The target is an EthD (ethyl tert-butyl ether degradation) protein from Helotiales fungi, possibly a single domain of a longer chain.

Target sequence: MASQEIVVTLLYPATEKFDMNYYLTSHMATVEKQFTPTGLTKWQVVKAAPDTGYSTVCHLWFKSKEAADECFASAGNIMADIPNYTDVKPVTIGGQVVGGN

The starting binder is a nanobody: QVQLQESGGGTVQPGGSLKLSCSAAPEYMKYLELVGWFRQAPGQEREFVAGILSIDGSTYYADSVKGRFTISRDNAMNAVYLQMNSVKAEDTAVYYCAATFILLRSSAEEDYSYWGQGTQVTVSS

Modelled complex:
């Protein structure tokens, strides 16, 4: 049985407008509540080091690509919330988990 | 729901031009990573036509349409277009817009999670 677990990583380009408190307490709370029943298994938010070109990085673990697709298909409210904490569009990178501990 | 809506299909003469559009609600269209066009002629399997990546605007084309078709993205209109020039009889097909938020394999049909209902293009003299 092959692992189907994936990570979606959202990289927010550097900006003076990123409301981390709102992001963690409101936006990600909504993401967790809405996506966990459908296959989000873990999330992690990282404050990026200075001079990296990014301010915030979010990692979302899903049990499969199909689960992630289902989550995003119903995520209009989550996507519409992005302007409430930042003025940039995140860069999205998806990948299959091929190792770890 | 991600609802992809195709428009612009119709009848066009050989050698003519036609422009297809694919739209969705702005909150989805803004964040789709890959949007593409596929087509299916009667009795044939669905085939890739063109795709455009959000991250850098890179475009991909099937060999059969290179130089004749152009895919483009208009962020203000929340739409992706397929400009079809120098059309041929073999371009007759139902054209489907398809998209995904998560790209695992570039341009692979399996990565396209959302599909429109299709728009008919007929090339006839």
């Amino acid at each position: 049985m092959a692992s189907q677990e994936i990570v979606v990583t959202l990289l927010y380009p550097a900006t003076e407008k990123f409301d981390m408190n709102y992001y963690l307490t409101s936006h990600m709370a909504t993401v967790e509540k809405q996506f966990t029943p459908t296959g989000l298994t873990k999330w992690q938010v990282v404050k990026a080091a200075p001079d990296t070109g990014y301010s915030t990085v979010c990692h979302l673990w899903f049990k499969s690509k199909e689960a992630a697709d289902e989550c995003f298909a119903s995520a209009g409210n989550i996507m519409a919330d992005i302007p409430n904490y930042t003025d940039v569009k995140p860069v999205t990178i998806g990948g299959q988990v091929v190792g770890g501990n | 729901q991600v609802q992809l809506q195709e428009s612009g299909g119709g009848t066009v003469q050989p050698g003519g031009s036609l422009k297809l559009s694919c739209s969705a609600a702005p909150e989805y269209m803004k964040y789709l990573e890959l949007v593409g066009w596929f087509r299916q002629a009667p009795g044939q399997e669905r085939e890739f036509v063109a795709g455009i990546l959000s991250i850098d605007g890179s475009t991909y084309y099937a060999d059969s349409v290179k130089g004749r078709f152009t895919i483009s993205r208009d962020n203000a209109m929340n739409a992706v277009y397929l400009q079809m020039n120098s059309v041929k009889a073999e371009d007759t097909a139902v054209y489907y817009c398809a998209a995904t938020f998560i790209l695992l394999r570039s341009s692979a049909e399996e990565d396209y999670s959302y599909w429109g209902q299709g728009t008919q293009v007929t090339v006839s003299s």

Both chains are numbered sequentially, without an antibody numbering scheme. The site on the target combines a helical stretch from K65 to P83, the loop residues K89 and P90, and strand residues V8 and V91 to G94. All structures and binding outcomes here come from computation, not experiment. Each variant is built on and compared with the incumbent, the best design so far, and its edits are dropped unless it takes over.

What does F101H do in the binder's CDR3?

Predicted affinity falls steeply. Histidine still rests against the target's F72 and M79, but this smaller, more polar ring probably suits those hydrophobic residues less than phenylalanine does. The binder's L103 gains a backbone hydrogen bond to target G94, while its Q1, V2 and Y28 lose interactions with target A73.

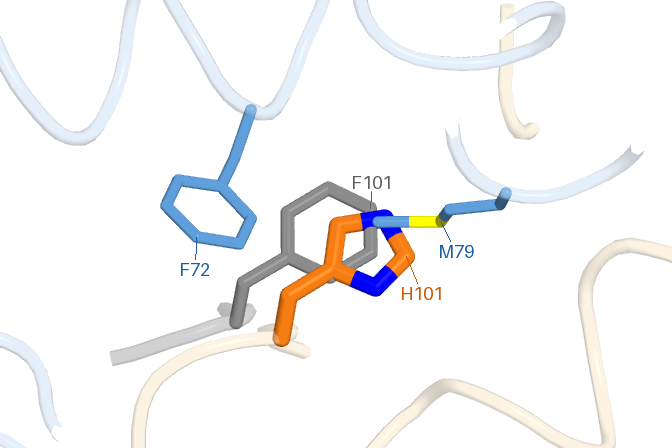
F101H beside the target's F72 and M79, with the old side chain gray, the new one orange and target residues blue. Throughout, dashed lines are the polar contacts of just the one model drawn; the description keeps to bonds found in a majority of the models.

How do E27D, S54T and T100S fare together?

This variant scores below the incumbent. In CDR1, the shorter D27 no longer reaches the target's G76, and in CDR2, T54 lacks the hydrogen bond that serine makes to the target's K89. CDR3 position 100 only grazes target K65 and D69 either way. The lost contacts may explain the drop, but no edit is isolated.

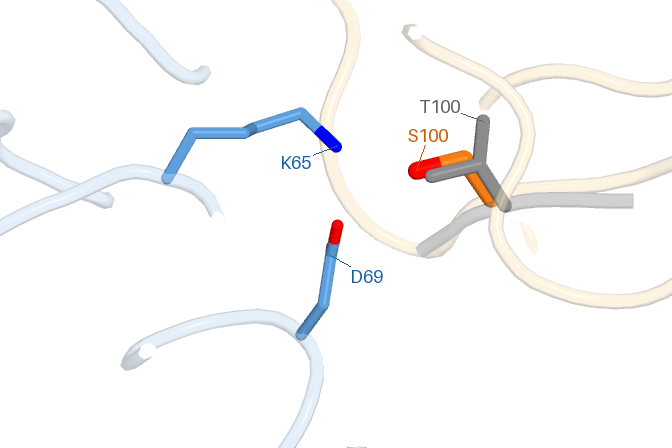
T100S with the target's K65 and D69.

What about combining E27L, E33L and F101H?

The set is predicted to be strongly deleterious, and no reliable pose emerges. Leucine cannot supply the side-chain hydrogen bond between E33, in CDR1, and the target's T92. However, F101H is very costly alone, so little can be concluded about either leucine.

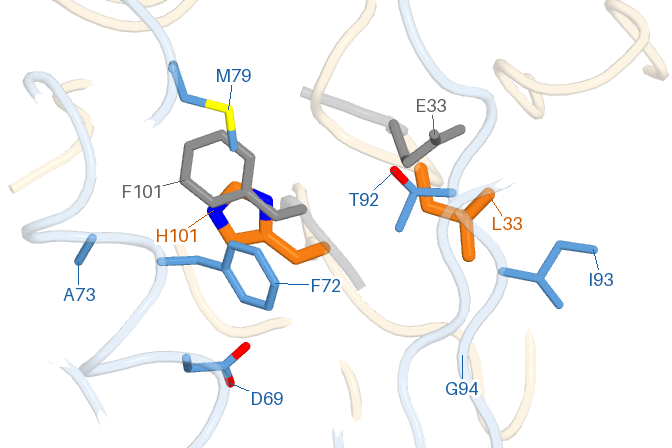
F101H and E33L with target residues including F72, M79 and T92.

What happens when CDR1 receives E27Y, Y28F and Y31N?

These edits are expected to reduce affinity greatly, and the binder cannot be placed with confidence. Y28F removes the hydroxyl available for bonding to the target's backbone at A73 and G76. Y31N takes away a ring lying against target M79, I82 and K89, and E27Y adds bulk near target G76. Any of them could contribute.

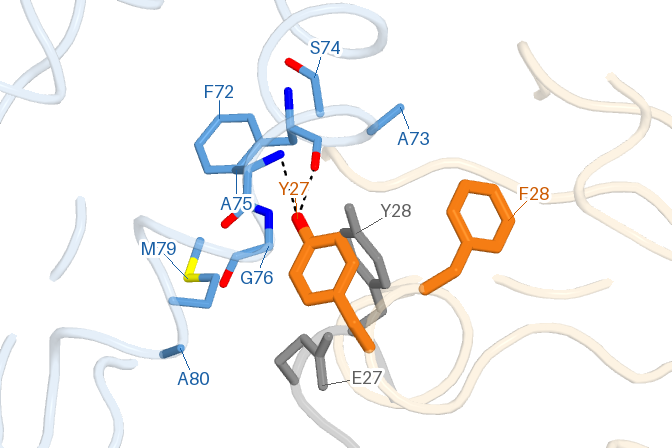
Y28F and E27Y with the target's F72 to G76, M79 and A80.

Does E110S, in CDR3, make a difference?

It is predicted to be beneficial, and the variant becomes the incumbent. Neither glutamate nor serine here holds a stable contact with the target, and the binder's Q1 loses its backbone hydrogen bond to target A73. The contacts do not explain the gain, though removing a charge might affect the loop's shape or electrostatics.

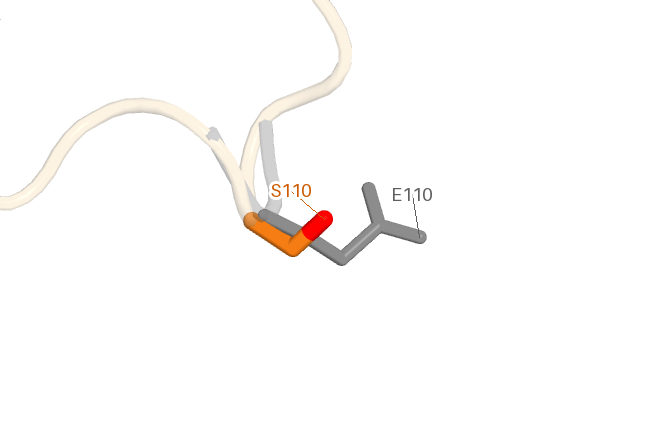
E110S, with no target residue close enough to draw.

How does L32F in CDR1 compare?

It is predicted to be neutral, so leucine stays. Neither side chain engages the target consistently, which may be why the larger ring is tolerated. The binder's Y28 stops packing against target A73, at no evident cost.

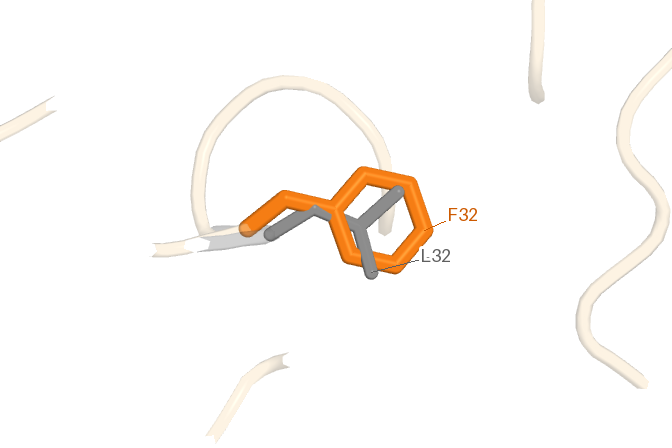
L32F, with no target residue within drawing range.

What comes of S54E, I102T and S113N?

The variant scores far below the incumbent and has no dependable pose. In the incumbent, S54 hydrogen-bonds to the target's K89, while in CDR3 I102 lies against target V8, K65, A68 and F72, and S113 hydrogen-bonds to target K65 and D69. Size or polarity changes at each place, so the cause remains open.

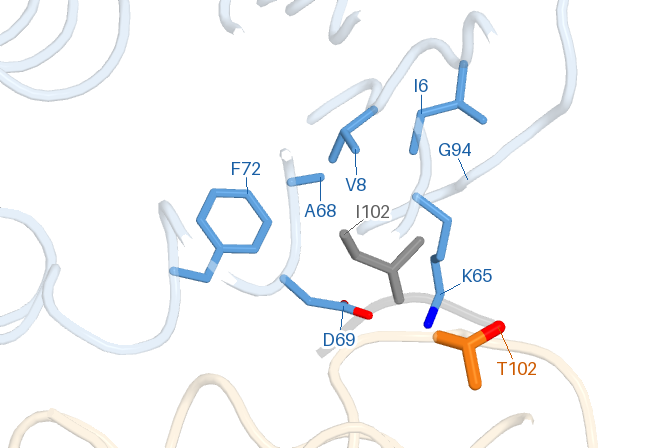
I102T laid onto the earlier design's pose, with target residues including V8, K65, A68 and F72.

What is the effect of Y31F?

This edit is predicted to be harmless but no improvement, and tyrosine remains. Phenylalanine covers the same target residues, M79, I82 and K89, although the binder's E33 loses its packing on target T92. The ring seems to do the work at position 31, with little need for the hydroxyl.

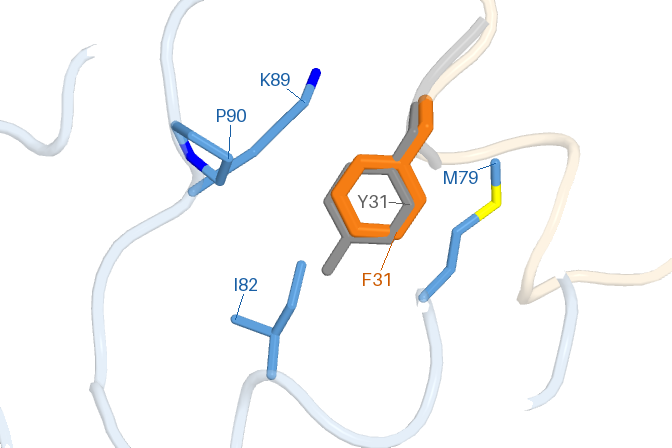
Y31F with the target's M79, I82, K89 and P90.

And S113K?

Predicted affinity drops sharply, with no trustworthy pose. Serine fits close against the target's K65 and D69, hydrogen-bonding to them. Lysine might seem a natural partner for that aspartate, but it is much longer and brings positive charge near the target's own lysine. Crowding or repulsion could be responsible.

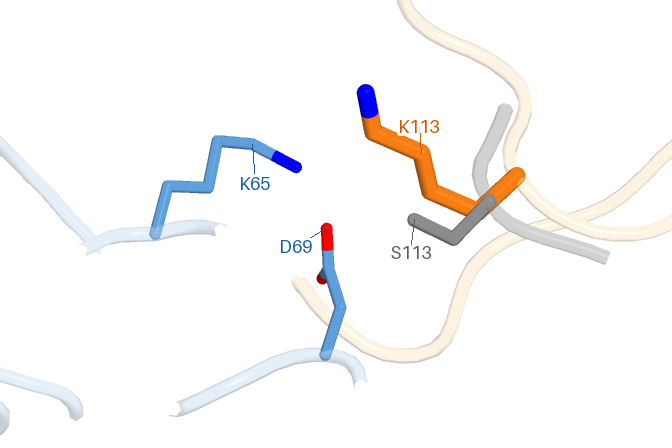
S113K with the target's K65 and D69.

Where does D111Q, in CDR3, leave the design?

It is expected to reduce affinity. D111 hydrogen-bonds through its backbone to the target's K65, whereas Q111 only brushes that residue, and the binder's I102 slips off target K65 and A68. Since the lost bond belongs to the backbone, aspartate may act by shaping the loop or by drawing it toward the lysine's positive charge.

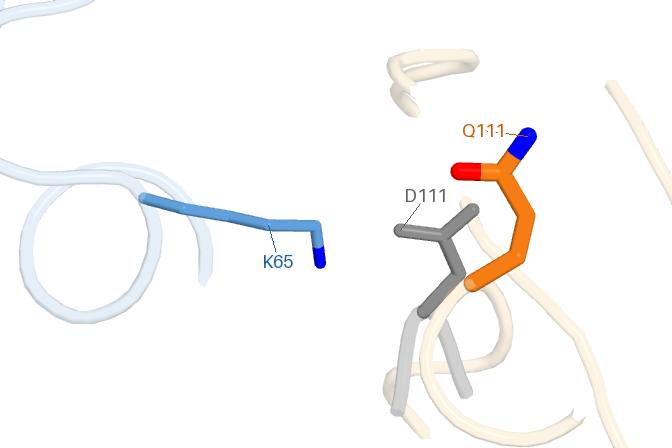
D111Q with the target's K65.

What does Y28L change?

It is predicted to be very harmful. Leucine keeps contact with the target's G76 and M79 but loses tyrosine's packing on A73 and A75 and its hydrogen bonds to the backbone of A73 and G76. The binder's V2 also loses a backbone hydrogen bond to target A73. This helical surface appears to favor a flat ring with a polar tip.

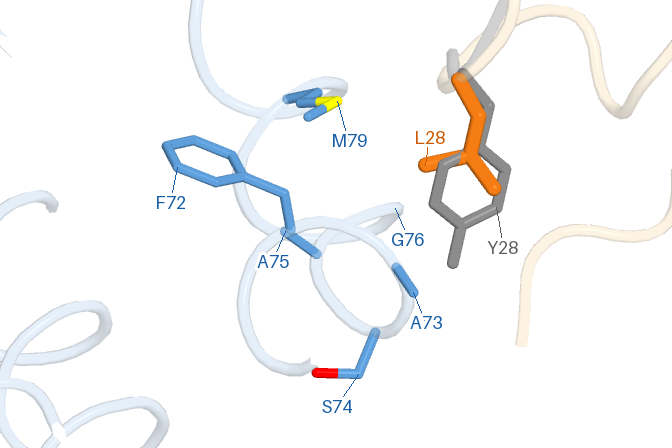
Y28L with the target's F72 to G76 and M79.

How does the design respond to I102G?

Predicted affinity is about unchanged, and isoleucine is retained. Glycine gives up the packing against target V8, K65, A68 and F72 and only skims T92. The binder's L104 and E33 lose packing too. In exchange, its L103 forms a backbone hydrogen bond with target T92, and its Y28 reaches target S74. These new contacts may offset the losses.

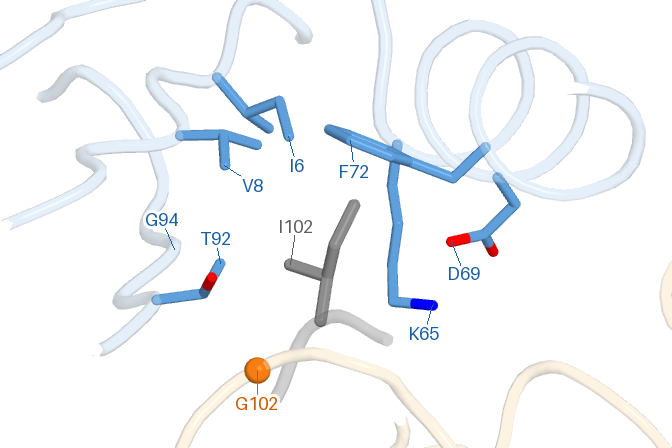
I102G with target residues including V8, K65, F72 and T92.

What follows from Y31I?

The variant scores well below the incumbent, by a large margin, and its placement is uncertain. Isoleucine is hydrophobic, but being shorter and branched, it probably cannot span the target's M79, I82 and K89 as tyrosine does. Set beside Y31F, this suggests that shape matters as well as hydrophobicity.

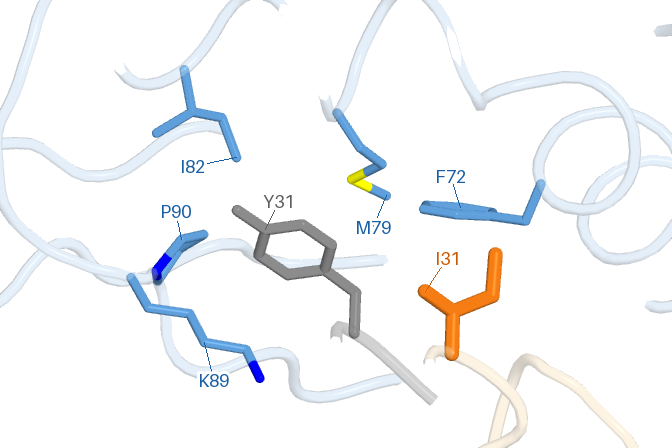
Y31I with target residues including M79, I82 and K89.

How do Y31A, F101M and S113N perform as a group?

A large fall in affinity is predicted, and no convincing pose forms. The binder loses the rings at 31 and 101 that flank the target's M79, and gains a larger side chain beside target K65 and D69. The result fits a preference for those rings without isolating it.

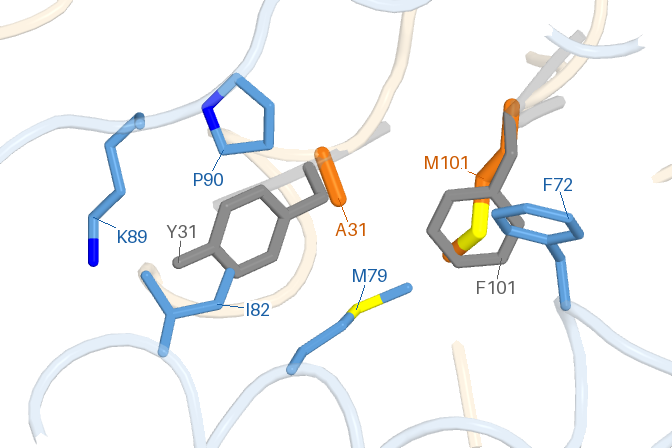
F101M and Y31A with target residues including F72, M79 and I82.

What about Y31W with the CDR3 edits L104N and Y114M?

Together they are predicted to be highly deleterious. Tryptophan still covers the target's M79, I82 and K89. N104, however, retains little of leucine's packing on target K65, G94 and G95, and M114 loses tyrosine's contact with target A73 and its hydrogen bond to the D69 backbone.

Elsewhere, the binder's Y28 lets go of target A73, and its S54 of target K89. New contacts with the target's strand, including backbone hydrogen bonds from binder L103 to T92 and G94, do not compensate. No single edit can be blamed.

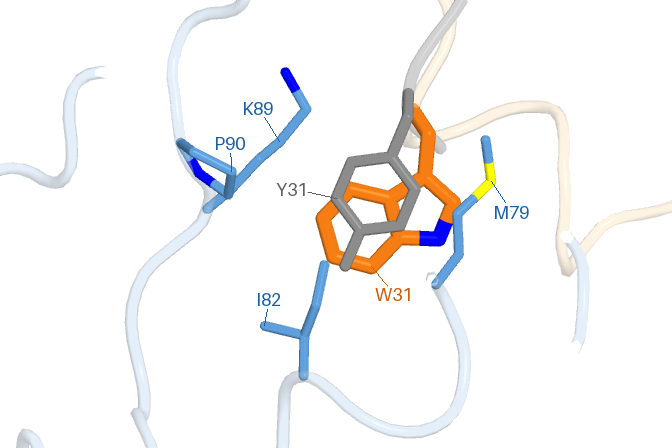
Y31W with the target's M79, I82, K89 and P90.

What do T100D, I102D and Y114R do to CDR3?

They are expected to reduce affinity severely, leaving the pose unresolved. D102 puts a charge where isoleucine meets the target's hydrophobic V8 and F72, D100 adds an acid near target D69, and R114 replaces the ring against target A73. Burying charge is generally costly and could matter here, even though glycine is tolerated at 102.

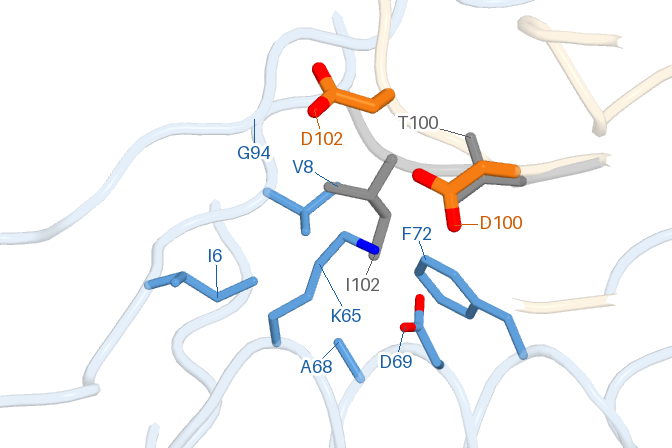
I102D and T100D laid onto the earlier design's pose, with target residues including V8, K65, D69 and F72.

How does E33Y turn out?

Predicted affinity falls a long way. Glutamate packs against the target's T92, but tyrosine finds no lasting contact. The binder's S54 also loses its hydrogen bond to target K89, and its I102 leaves target A68. A bulky, rigid ring may fit poorly beside this strand.

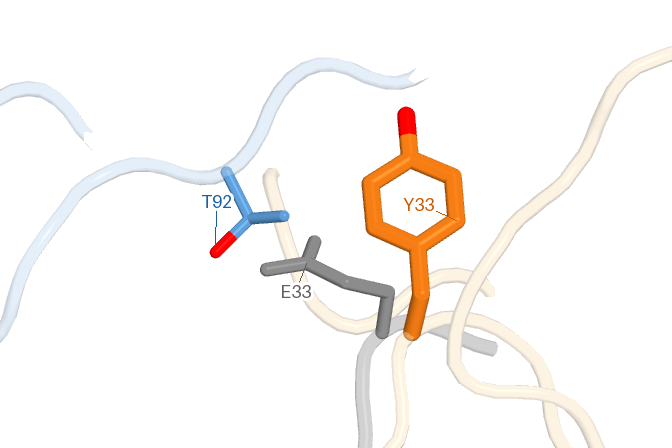
E33Y with the target's T92.

What is the result of K30R, E33Q and T100S?

The combination is expected to enhance affinity and is carried forward as the new incumbent. Q33 hydrogen-bonds to the target's backbone at P90 and T92 and packs on V91 and T92. Unlike a charged glutamate, its amide can donate as well as accept hydrogen bonds, which suits exposed backbone. In CDR1, R30 packs on target K89 in place of lysine's backbone hydrogen bond, while S100 makes no sustained target contact.

The binder's Y31, I102 and L103 gain contacts with target P90, I93 and T92, respectively. Its S54 loses the bond to target K89, and I102 leaves target K65 and A68. A closer fit along the strand may explain the gain, but the credit belongs to the edits as a set.

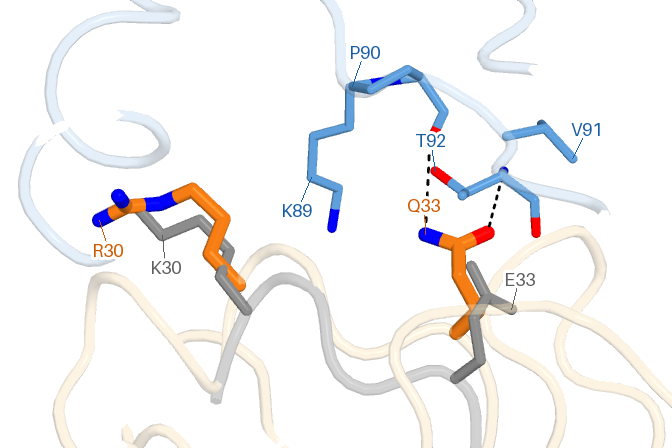
E33Q and K30R with the target's K89, P90, V91 and T92.

And what does S113P do?

Predicted affinity rises, and this variant takes over as incumbent. Proline gives up serine's hydrogen bonds to the target's K65 and D69 while still packing on D69, so added contacts are not the explanation. Its ring may stiffen CDR3 in a useful shape, and unlike lysine it is compact and uncharged.

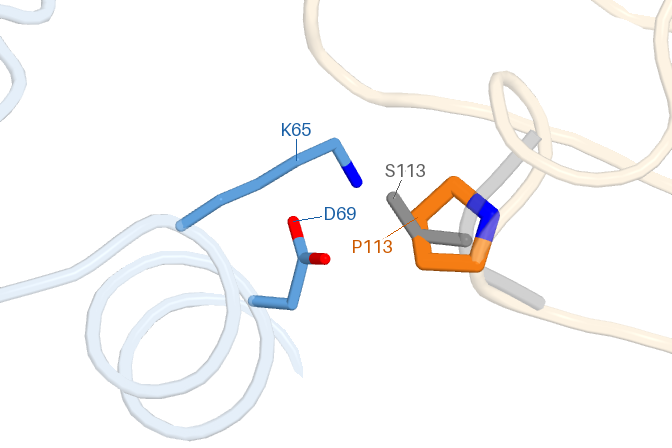
S113P with the target's K65 and D69.

The best design overall carries K30R, E33Q, T100S, E110S and S113P. It scores far above the starting nanobody, and its interface is predicted with confidence.

Final sequence: QVQLQESGGGTVQPGGSLKLSCSAAPEYMRYLQLVGWFRQAPGQEREFVAGILSIDGSTYYADSVKGRFTISRDNAMNAVYLQMNSVKAEDTAVYYCAASFILLRSSAESDYPYWGQGTQVTVSS

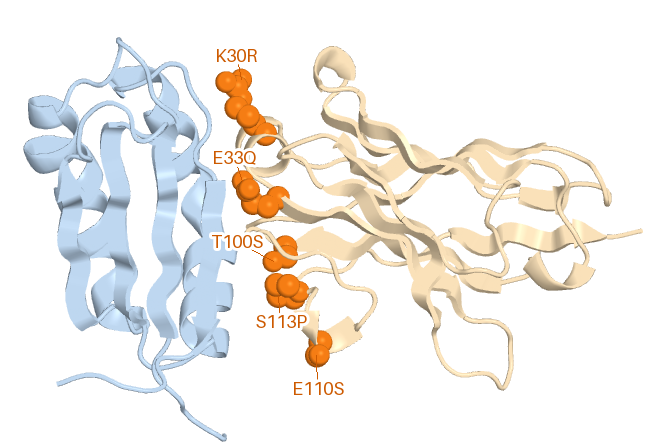
The whole final complex, with the target pale blue, the binder pale orange and side chains that differ from the start as orange spheres.

What does this target want from a binder?

The predictions favor aromatic rings around the target's M79: tyrosine at binder position 28, bonding to the helix backbone at A73 and G76; tyrosine or phenylalanine at 31, reaching I82 and K89; and phenylalanine at 101, against F72. The binder's Y114 also holds target D69 and A73, though it is never edited alone.

Along the target's strand, the favored design uses glutamine at binder position 33 to bond to the P90 backbone, and the backbone of binder L103 to bond to T92. Within CDR3, the predictions prefer compact, uncharged proline at 113, serine over glutamate at 110, and aspartate over glutamine at 111. Binder positions 32 and 102 show some latitude, accepting phenylalanine and glycine, respectively.

The predictions argue against leucine at 28, isoleucine at 31, tyrosine at 33, histidine at 101 and lysine at 113. They favor keeping the rings against the target's helical face, and extra hydrogen bonds to its strand do not rescue the variants that loosen that hold.